The binder covers a patch of the restriction endonuclease BglII where an exposed helix meets several loops, bringing hydrophobic side chains together with aspartates, lysines and accessible backbone groups.

The target sequence is: MLTPEIKAEWITNTNCEFYIANEMFHRNAELFLKSYPNLKVDITDRLTQKLEGVNHSIRKKNKRKHKGLTADSVNKVIKDSLKAISNLKFEVEYKDGVLFDSPKTGGFDFALFDEDFNIVNFRNYCFGKKAVFQGIDEWTNELDKRVDWKSAADRLNLPDLTKNAGIDLPIIKKVPTVIGEVQFGNWALAYYDMFKVLHLDNLADLDLLIYITGTGELDSYLSDGNVNYQSMEHIINEYSSILKVPIWLIGLDVKPK

The starting design, a 63-residue minibinder, is: GVEALVREFLETARRFAEGEIDYDEYRFLFRIIYYRLFNEPAATEADAEYVWRSNEEILRAYG

The two are predicted to dock like this:
Amino acid sequence: MLTPEIKAEWITNTNCEFYIANEMFHRNAELFLKSYPNLKVDITDRLTQKLEGVNHSIRKKNKRKHKGLTADSVNKVIKDSLKAISNLKFEVEYKDGVLFDSPKTGGFDFALFDEDFNIVNFRNYCFGKKAVFQGIDEWTNELDKRVDWKSAADRLNLPDLTKNAGIDLPIIKKVPTVIGEVQFGNWALAYYDMFKVLHLDNLADLDLLIYITGTGELDSYLSDGNVNYQSMEHIINEYSSILKVPIWLIGLDVKPK
Amino acid sequence: GVEALVREFLETARRFAEGEIDYDEYRFLFRIIYYRLFNEPAATEADAEYVWRSNEEILRAYG
């Protein structure tokens, strides 16, 4: 068995890759994924890529110096790999019936959702039956931030105020709402993440949570107080009666190429 | 096919309305049926709209 110091150098300087060492499906998430197989393939493929940019931290433990891995760098490397999946949005917050990518704080790491359904919901929030007081300002501000929203609005002939101001435009959802979280931080964040999921599901009818954390040798390089696959499996099982969202829990480990 | 999925949805809705399954079970079954429609080559926009709108009506009545 390699010492933590040698293992950390081995991981950063050699041909190694992440792989899915464990997985668990809650509330029949596996049946959902069969109905949407490209998502499972894309996520799995990105999580097995060679990952560069993992950083070390020096720690003293039991009177010896050793290298560990920083949770932030592992998190960043994994999220950067997932960015190759073209239909994923990153740093996603739910607010007032709408998903907003690239919020400053407090969002989920990534999401897949029906973008046309989402922008019509935002249009209805701004100009619909229960329109907010400053809807035109909110509409303009958010579209100025997002070229893809401007493009979708143009294609859908939004906001459509000449005839339909004060009326909700109909739209059906054709793409599931999937939220993803990559978590290697403090154990308390597991519970914070679950509370965010319960809150979102209550408001937006979440179809799937993808929760990615570490196990095995990878976990041994991180702090003892960090989220890992085994603790998340326990939490999900313990709270299964209230966690009513399908969950795909993924435990990542590392291996030589 | 499409006809089988629509029939499965209607039976699921009946079971929920009659108390045979609870809200959580209905919601799960609906989710599976609805998104499977998009895997059916013969499925149309009208098929999806029918199932989606019917689900909205059911949820509205449930509260």

The binder faces this patch with its second and third helices. All structures here are computed, so every effect on binding is a prediction and not a measurement. Each mutant is made from, and compared with, the best design so far, called the working design.

## Positions 32 and 39

What do I32S and N39Y do together in helix 2?

They are predicted to be deleterious and are dropped. Binder I32 rests against target L31 and F32, while binder N39 hydrogen-bonds to the backbone of target S35. The mutant cannot be placed reliably. Serine may be too polar for this hydrophobic spot, or tyrosine too bulky at 39, but the effects cannot be separated.

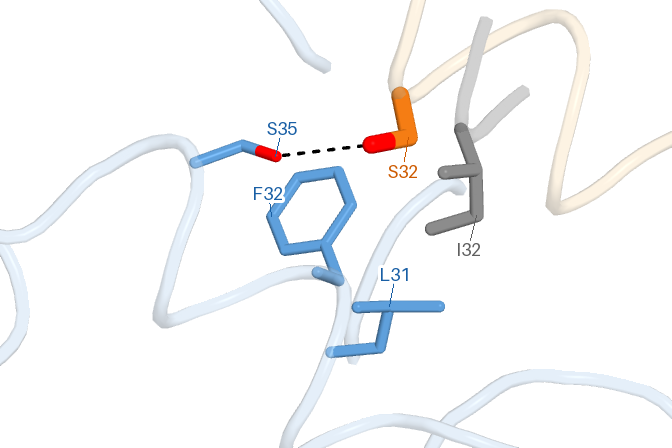
I32S is shown near target L31, F32 and S35, with the old side chain gray, the new one orange and target residues blue. Throughout, dashed lines are the polar contacts of just the one model drawn; a bond that most other predictions lack is treated as absent in the text.

## Position 36

How does R36T, also in helix 2, fare?

It is expected to help and enters the working design. The arginine lies against target S35, whereas threonine only grazes it. No new contact accounts for the gain.

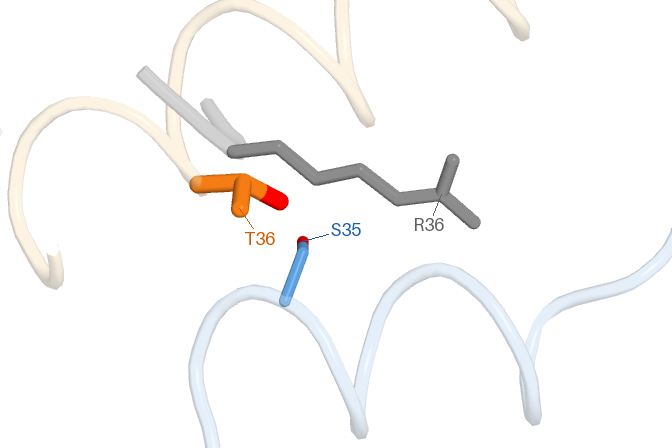
R36T is shown beside target S35.

## Positions 24 and 52

What follows from pairing D24W in helix 2 with W52Y in helix 3?

Predicted affinity falls, and neither change is kept. Binder W24 still touches target K244 but cannot form the aspartate's salt bridge. Binder Y52 retains the tryptophan's contacts with target I172 and K173, but its smaller ring misses F117. Either loss could contribute.

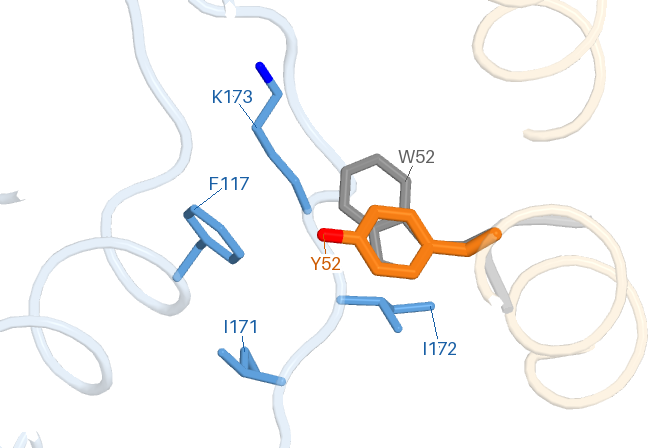
W52Y is shown with target F117, I171, I172 and K173.

## Position 53

What is the effect of R53Y in helix 3?

It brings a large predicted loss, so arginine stays. Binder R53 only brushes target P170, I171 and I172, and the mutant has no dependable modelled position on the target. Such light contacts do not explain so large an effect.

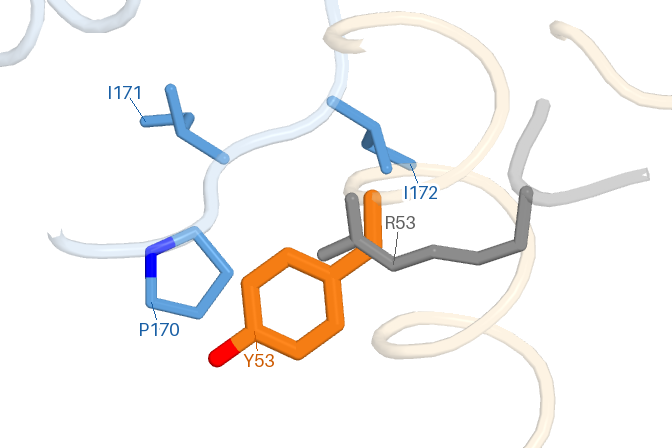
R53Y is overlaid on the earlier design's pose, near target P170, I171 and I172.

## Positions 34 and 35

What happens when Y34F and Y35F remove two hydroxyl groups from helix 2?

The mutant is predicted to bind far worse, and both tyrosines remain. Binder Y34 lies along target K173 and hydrogen-bonds to its backbone, while binder Y35 contacts target V175 and P176. The mutant's placement is uncertain. Since both rings survive, at least one hydroxyl probably matters, though the pair does not reveal which.

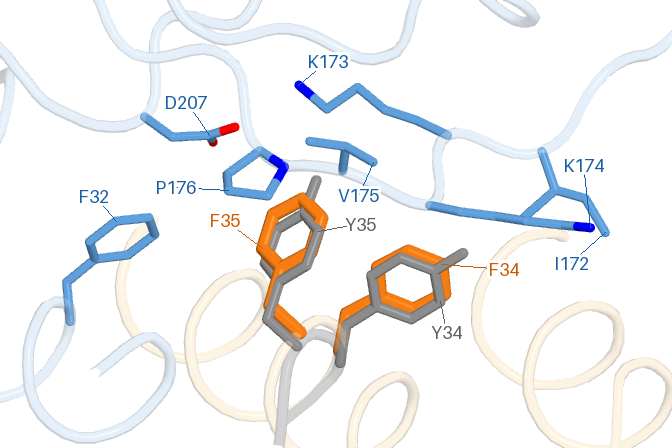
Y34F and Y35F are shown with target F32, I172 through P176, and D207.

## Position 32

How does the design respond to I32V in helix 2?

Predicted affinity rises, and valine is carried forward. Isoleucine touches target L31 and F32, while valine, one carbon smaller, reaches only L31. Binder R27 also loses its hydrogen bond to the backbone of target L206. These losses do not explain a gain, although a smaller hydrophobic group may sit more comfortably against the target helix.

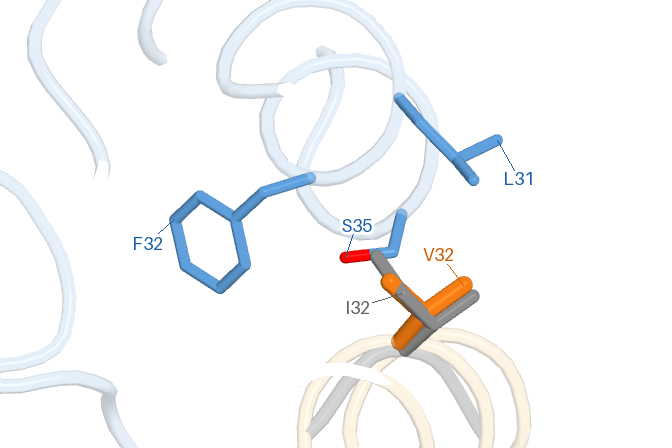
I32V is shown near target L31, F32 and S35.

## Positions 28 and 31

What comes of combining F28Y and R31V in helix 2?

The pair is predicted to be strongly deleterious and is set aside. Binder F28 nestles against target N28, L31 and P246. Binder R31 touches target F32, forms salt bridges with D205 and D207, and hydrogen-bonds to the L206 backbone. No trustworthy complex emerges for the mutant. Valine cannot make those polar interactions, a plausible cause, but the added hydroxyl at 28 may also contribute.

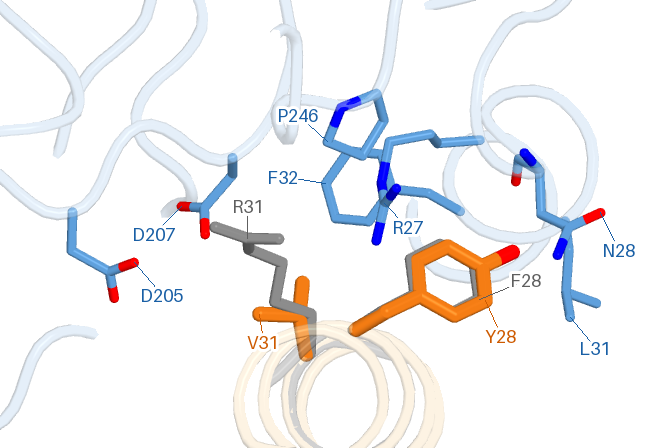
F28Y and R31V are overlaid on the earlier design's pose, near target N28, L31, F32, D205, D207 and P246.

## Positions 36 and 52

How do T36S in helix 2 and W52Y in helix 3 perform together?

They are expected to hurt, leaving the working design unchanged. Serine, like threonine, scarcely meets target S35. Tyrosine at 52 again loses target F117, although binder Y35 picks up a contact with target K174. The recurring loss of F117 suggests that tryptophan's reach is useful, but neither mutant isolates W52Y.

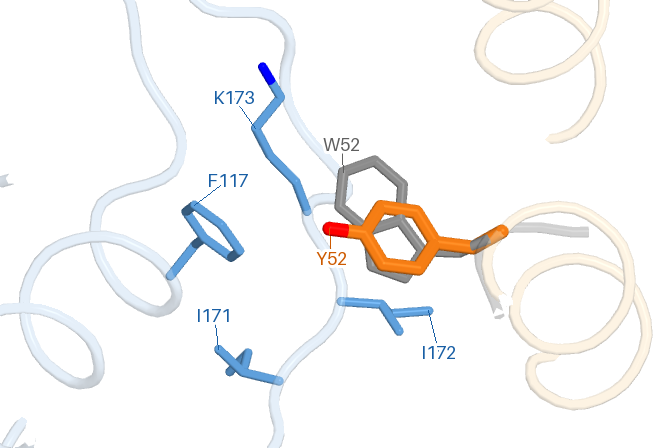
W52Y is shown among target F117, I171, I172 and K173.

## Positions 38 and 53

What results from F38V in helix 2 together with R53Y in helix 3?

The result is a predicted gain, and both changes are adopted. Binder V38 keeps the phenylalanine's contact with target K174. Binder Y53 settles against target I172 and hydrogen-bonds to the I171 backbone, a loop that arginine only skimmed. Elsewhere, binder R27 regains its bond to the target L206 backbone, and binder Y35 meets target Y36.

R53Y alone was a large predicted loss, so its effect seems to depend on context. That context now includes both V38 and V32 in the binder.

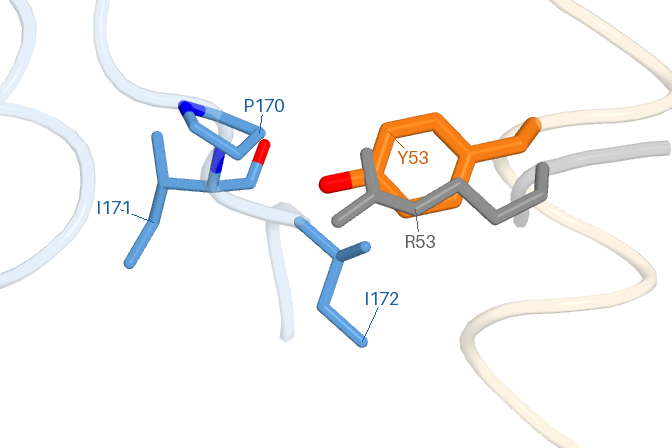
R53Y is shown beside target P170, I171 and I172.

## Positions 24 and 53

Where do D24E in helix 2 and Y53A in helix 3 leave the design?

The mutant is predicted to bind worse and is not kept. Binder E24 still touches target K244 but loses the salt bridge despite keeping its charge. Binder A53 makes no lasting contact, giving up the tyrosine's hold on target I171 and I172. Either change could be responsible.

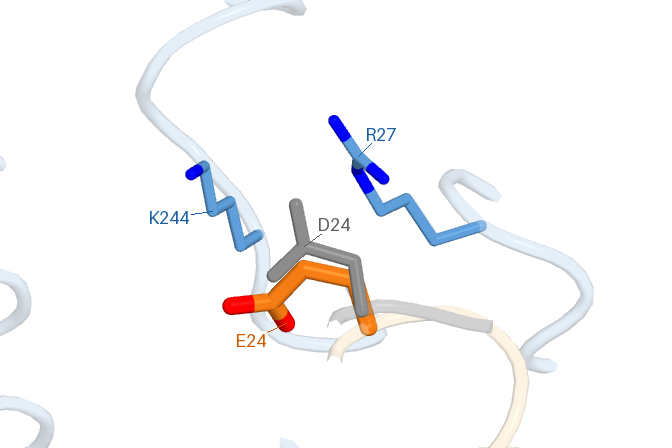
D24E is shown with target R27 and K244.

## Position 49

What does E49S do in helix 3?

It is predicted to be neutral, and glutamate stays. Binder E49 leans on target I172, which the shorter serine hardly reaches. This contact therefore appears to contribute little.

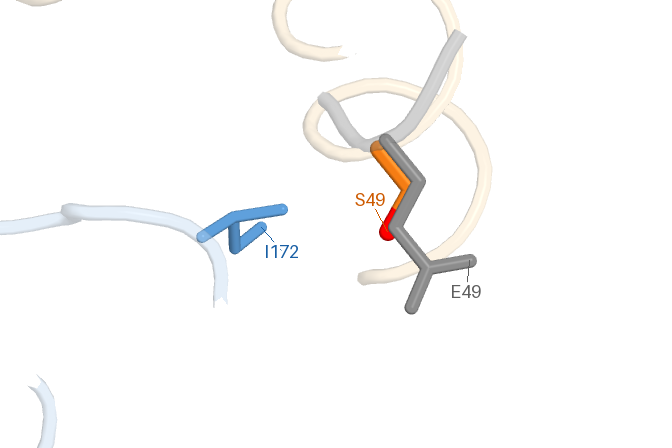
E49S is shown next to target I172.

## Position 36 again

How does T36K in helix 2 compare with the working design?

Predicted affinity is about the same, so threonine is retained. Both side chains make only glancing contact with target S35, and the added positive charge finds no partner on the target.

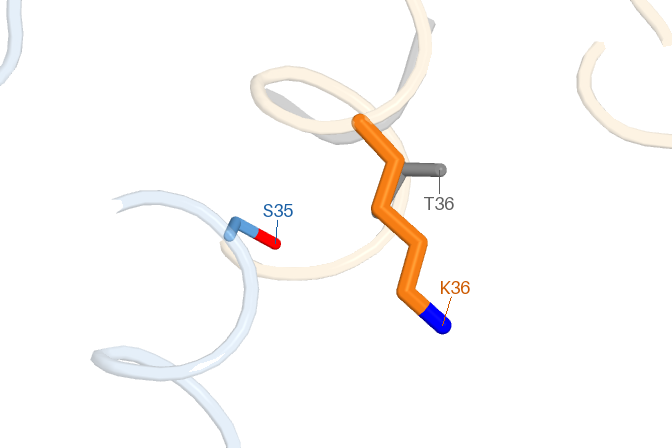
T36K is shown beside target S35.

## Position 35

What is the outcome of Y35R in helix 2?

Predicted affinity falls sharply, and tyrosine stays. Binder Y35 fits among target F32, Y36, K174, V175 and P176. Arginine keeps F32 and P176 and hydrogen-bonds to the K174 backbone, but no longer packs against Y36 or V175. A flexible, charged chain seems a poor substitute for a ring in this largely hydrophobic site.

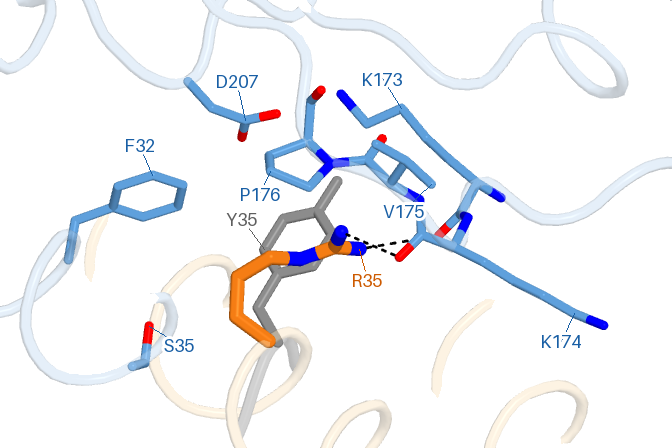
Y35R is shown with target F32, K174, V175 and P176.

## Position 31

How does R31Y in helix 2 turn out?

It is expected to hurt badly and is rejected. Tyrosine touches target F32, D205 and D207 and hydrogen-bonds to D205, but the arginine's salt bridges and its bond to the L206 backbone disappear. Binder Y35 also loses target Y36. A neutral hydrogen-bond donor apparently cannot replace a positive charge beside these aspartates.

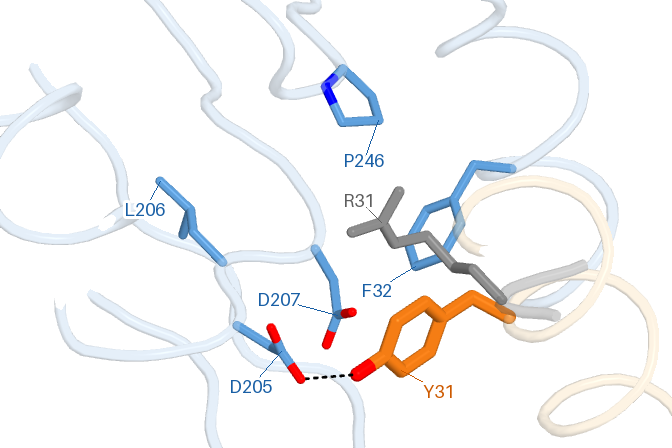
R31Y is shown with target F32, D205, L206, D207 and P246.

## Positions 24 and 31

What happens with D24W and R31K, both in helix 2?

The pair is predicted to be beneficial and joins the working design. Binder K31 preserves the salt bridges to target D205 and D207, the bond to the L206 backbone and the contact with F32, though not P246. Binder W24 lies against target K244 without a salt bridge, and binder Y35 loses target Y36.

The contacts do not explain the gain, and neither change can take sole credit. They do suggest that the salt bridge at 24 is dispensable here.

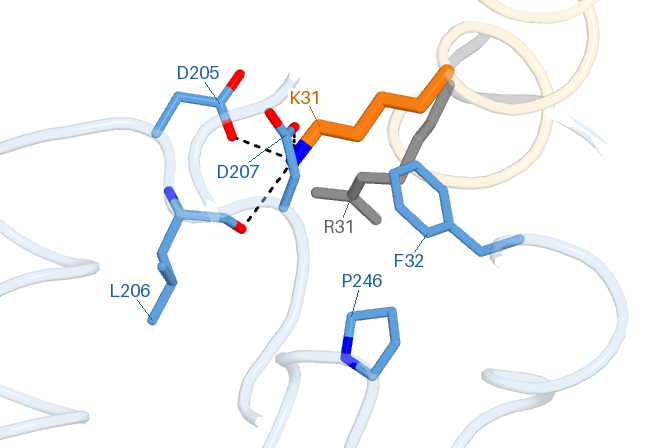
R31K is shown near target F32, D205, L206, D207 and P246.

## Position 32 again

What does V32I, restoring the starting residue in helix 2, do?

It gives a predicted loss, so valine remains. Isoleucine reaches target F32 as well as L31, and hydrogen bonds appear from binder Y35 to target D207 and from binder T36 to target S35. Added contacts need not make a better design: the predictions prefer valine in both backgrounds, perhaps for its fit.

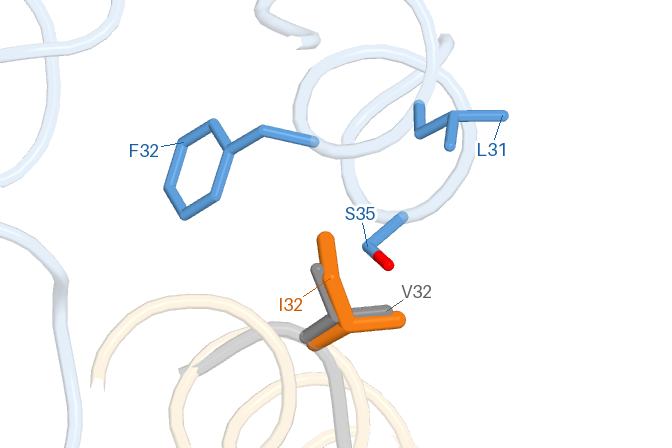
V32I is shown with target L31, F32 and S35.

## Position 35 again

How does a larger ring, Y35W, fare in helix 2?

The mutant is predicted to bind worse and is dropped. Tryptophan keeps target F32, K174, V175 and P176, exchanging S35 for K173. Around it, binder F28 loses target P246, binder K31 loses target F32, and binder Y34 no longer packs against target K173. The extra bulk may be displacing its neighbours.

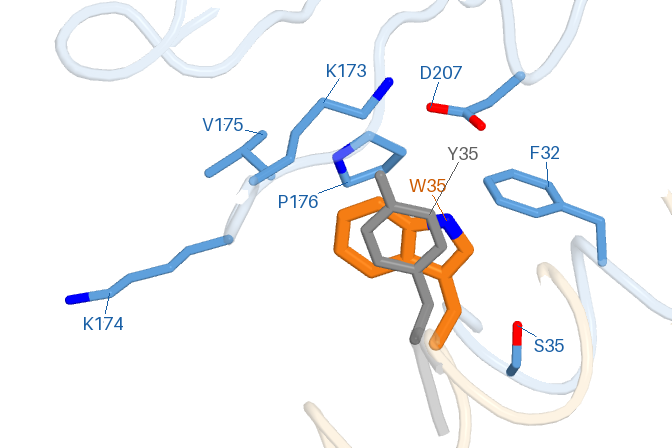
Y35W is shown among target F32, S35 and K173 through P176.

## Position 28

What follows from F28W in helix 2?

It is predicted to be deleterious, and phenylalanine stays. Tryptophan retains target N28 and L31 but loses P246, while binder V32 parts from target L31. The larger ring probably fits less well between the target's helix and loop.

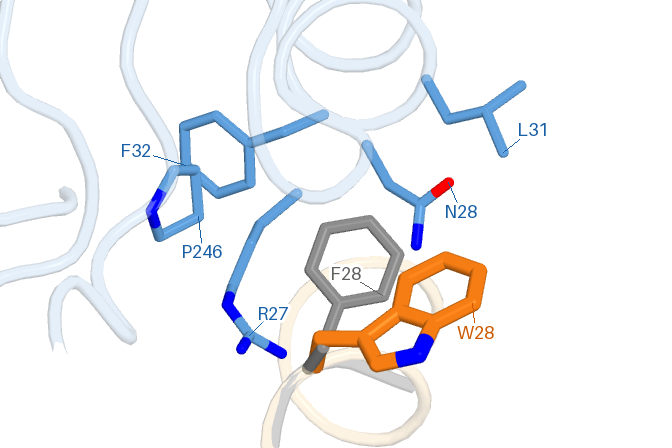
F28W is shown with target N28, L31 and P246.

## What the target wants

The best design overall is the one produced by D24W and R31K, which also carries I32V, R36T, F38V and R53Y. It is predicted to bind far better than the start, and its interface is modelled with confidence.

Its sequence is: GVEALVREFLETARRFAEGEIDYWEYRFLFKVIYYTLVNEPAATEADAEYVWYSNEEILRAYG

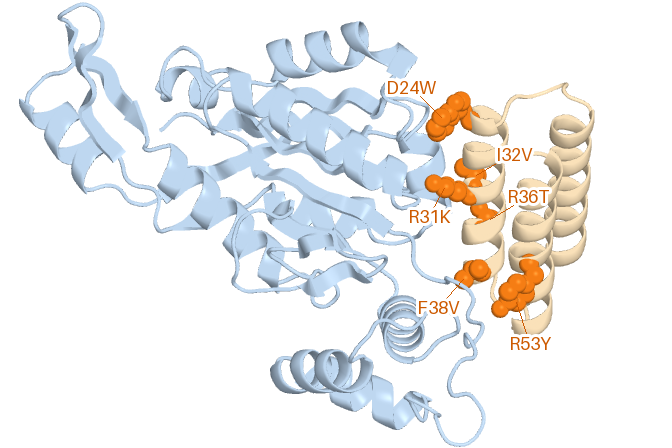
The whole final complex is shown with the target pale blue, the binder pale orange and side chains that differ from the start as orange spheres.

The predictions favor positive charge facing the target's aspartates. Binder position 31 takes lysine or arginine to engage target D205 and D207, supported by binder R27, which pairs with target D201 and D205.

They also favor closely fitted rings: phenylalanine at 28 against target L31 and P246, tyrosines at 34 and 35 along the target loop from K173 to P176, and probably tryptophan at 52 to reach target F117. Valine is preferred to isoleucine at 32. In the binder, W24 with K31 and V38 with Y53 are supported only as pairs. Position 49 tolerates serine, and 36 accepts threonine or lysine.

The changes to avoid, by these predictions, are neutral residues at 31, tryptophan at 28 or 35, arginine at 35 or 36, and removal of both hydroxyls at 34 and 35.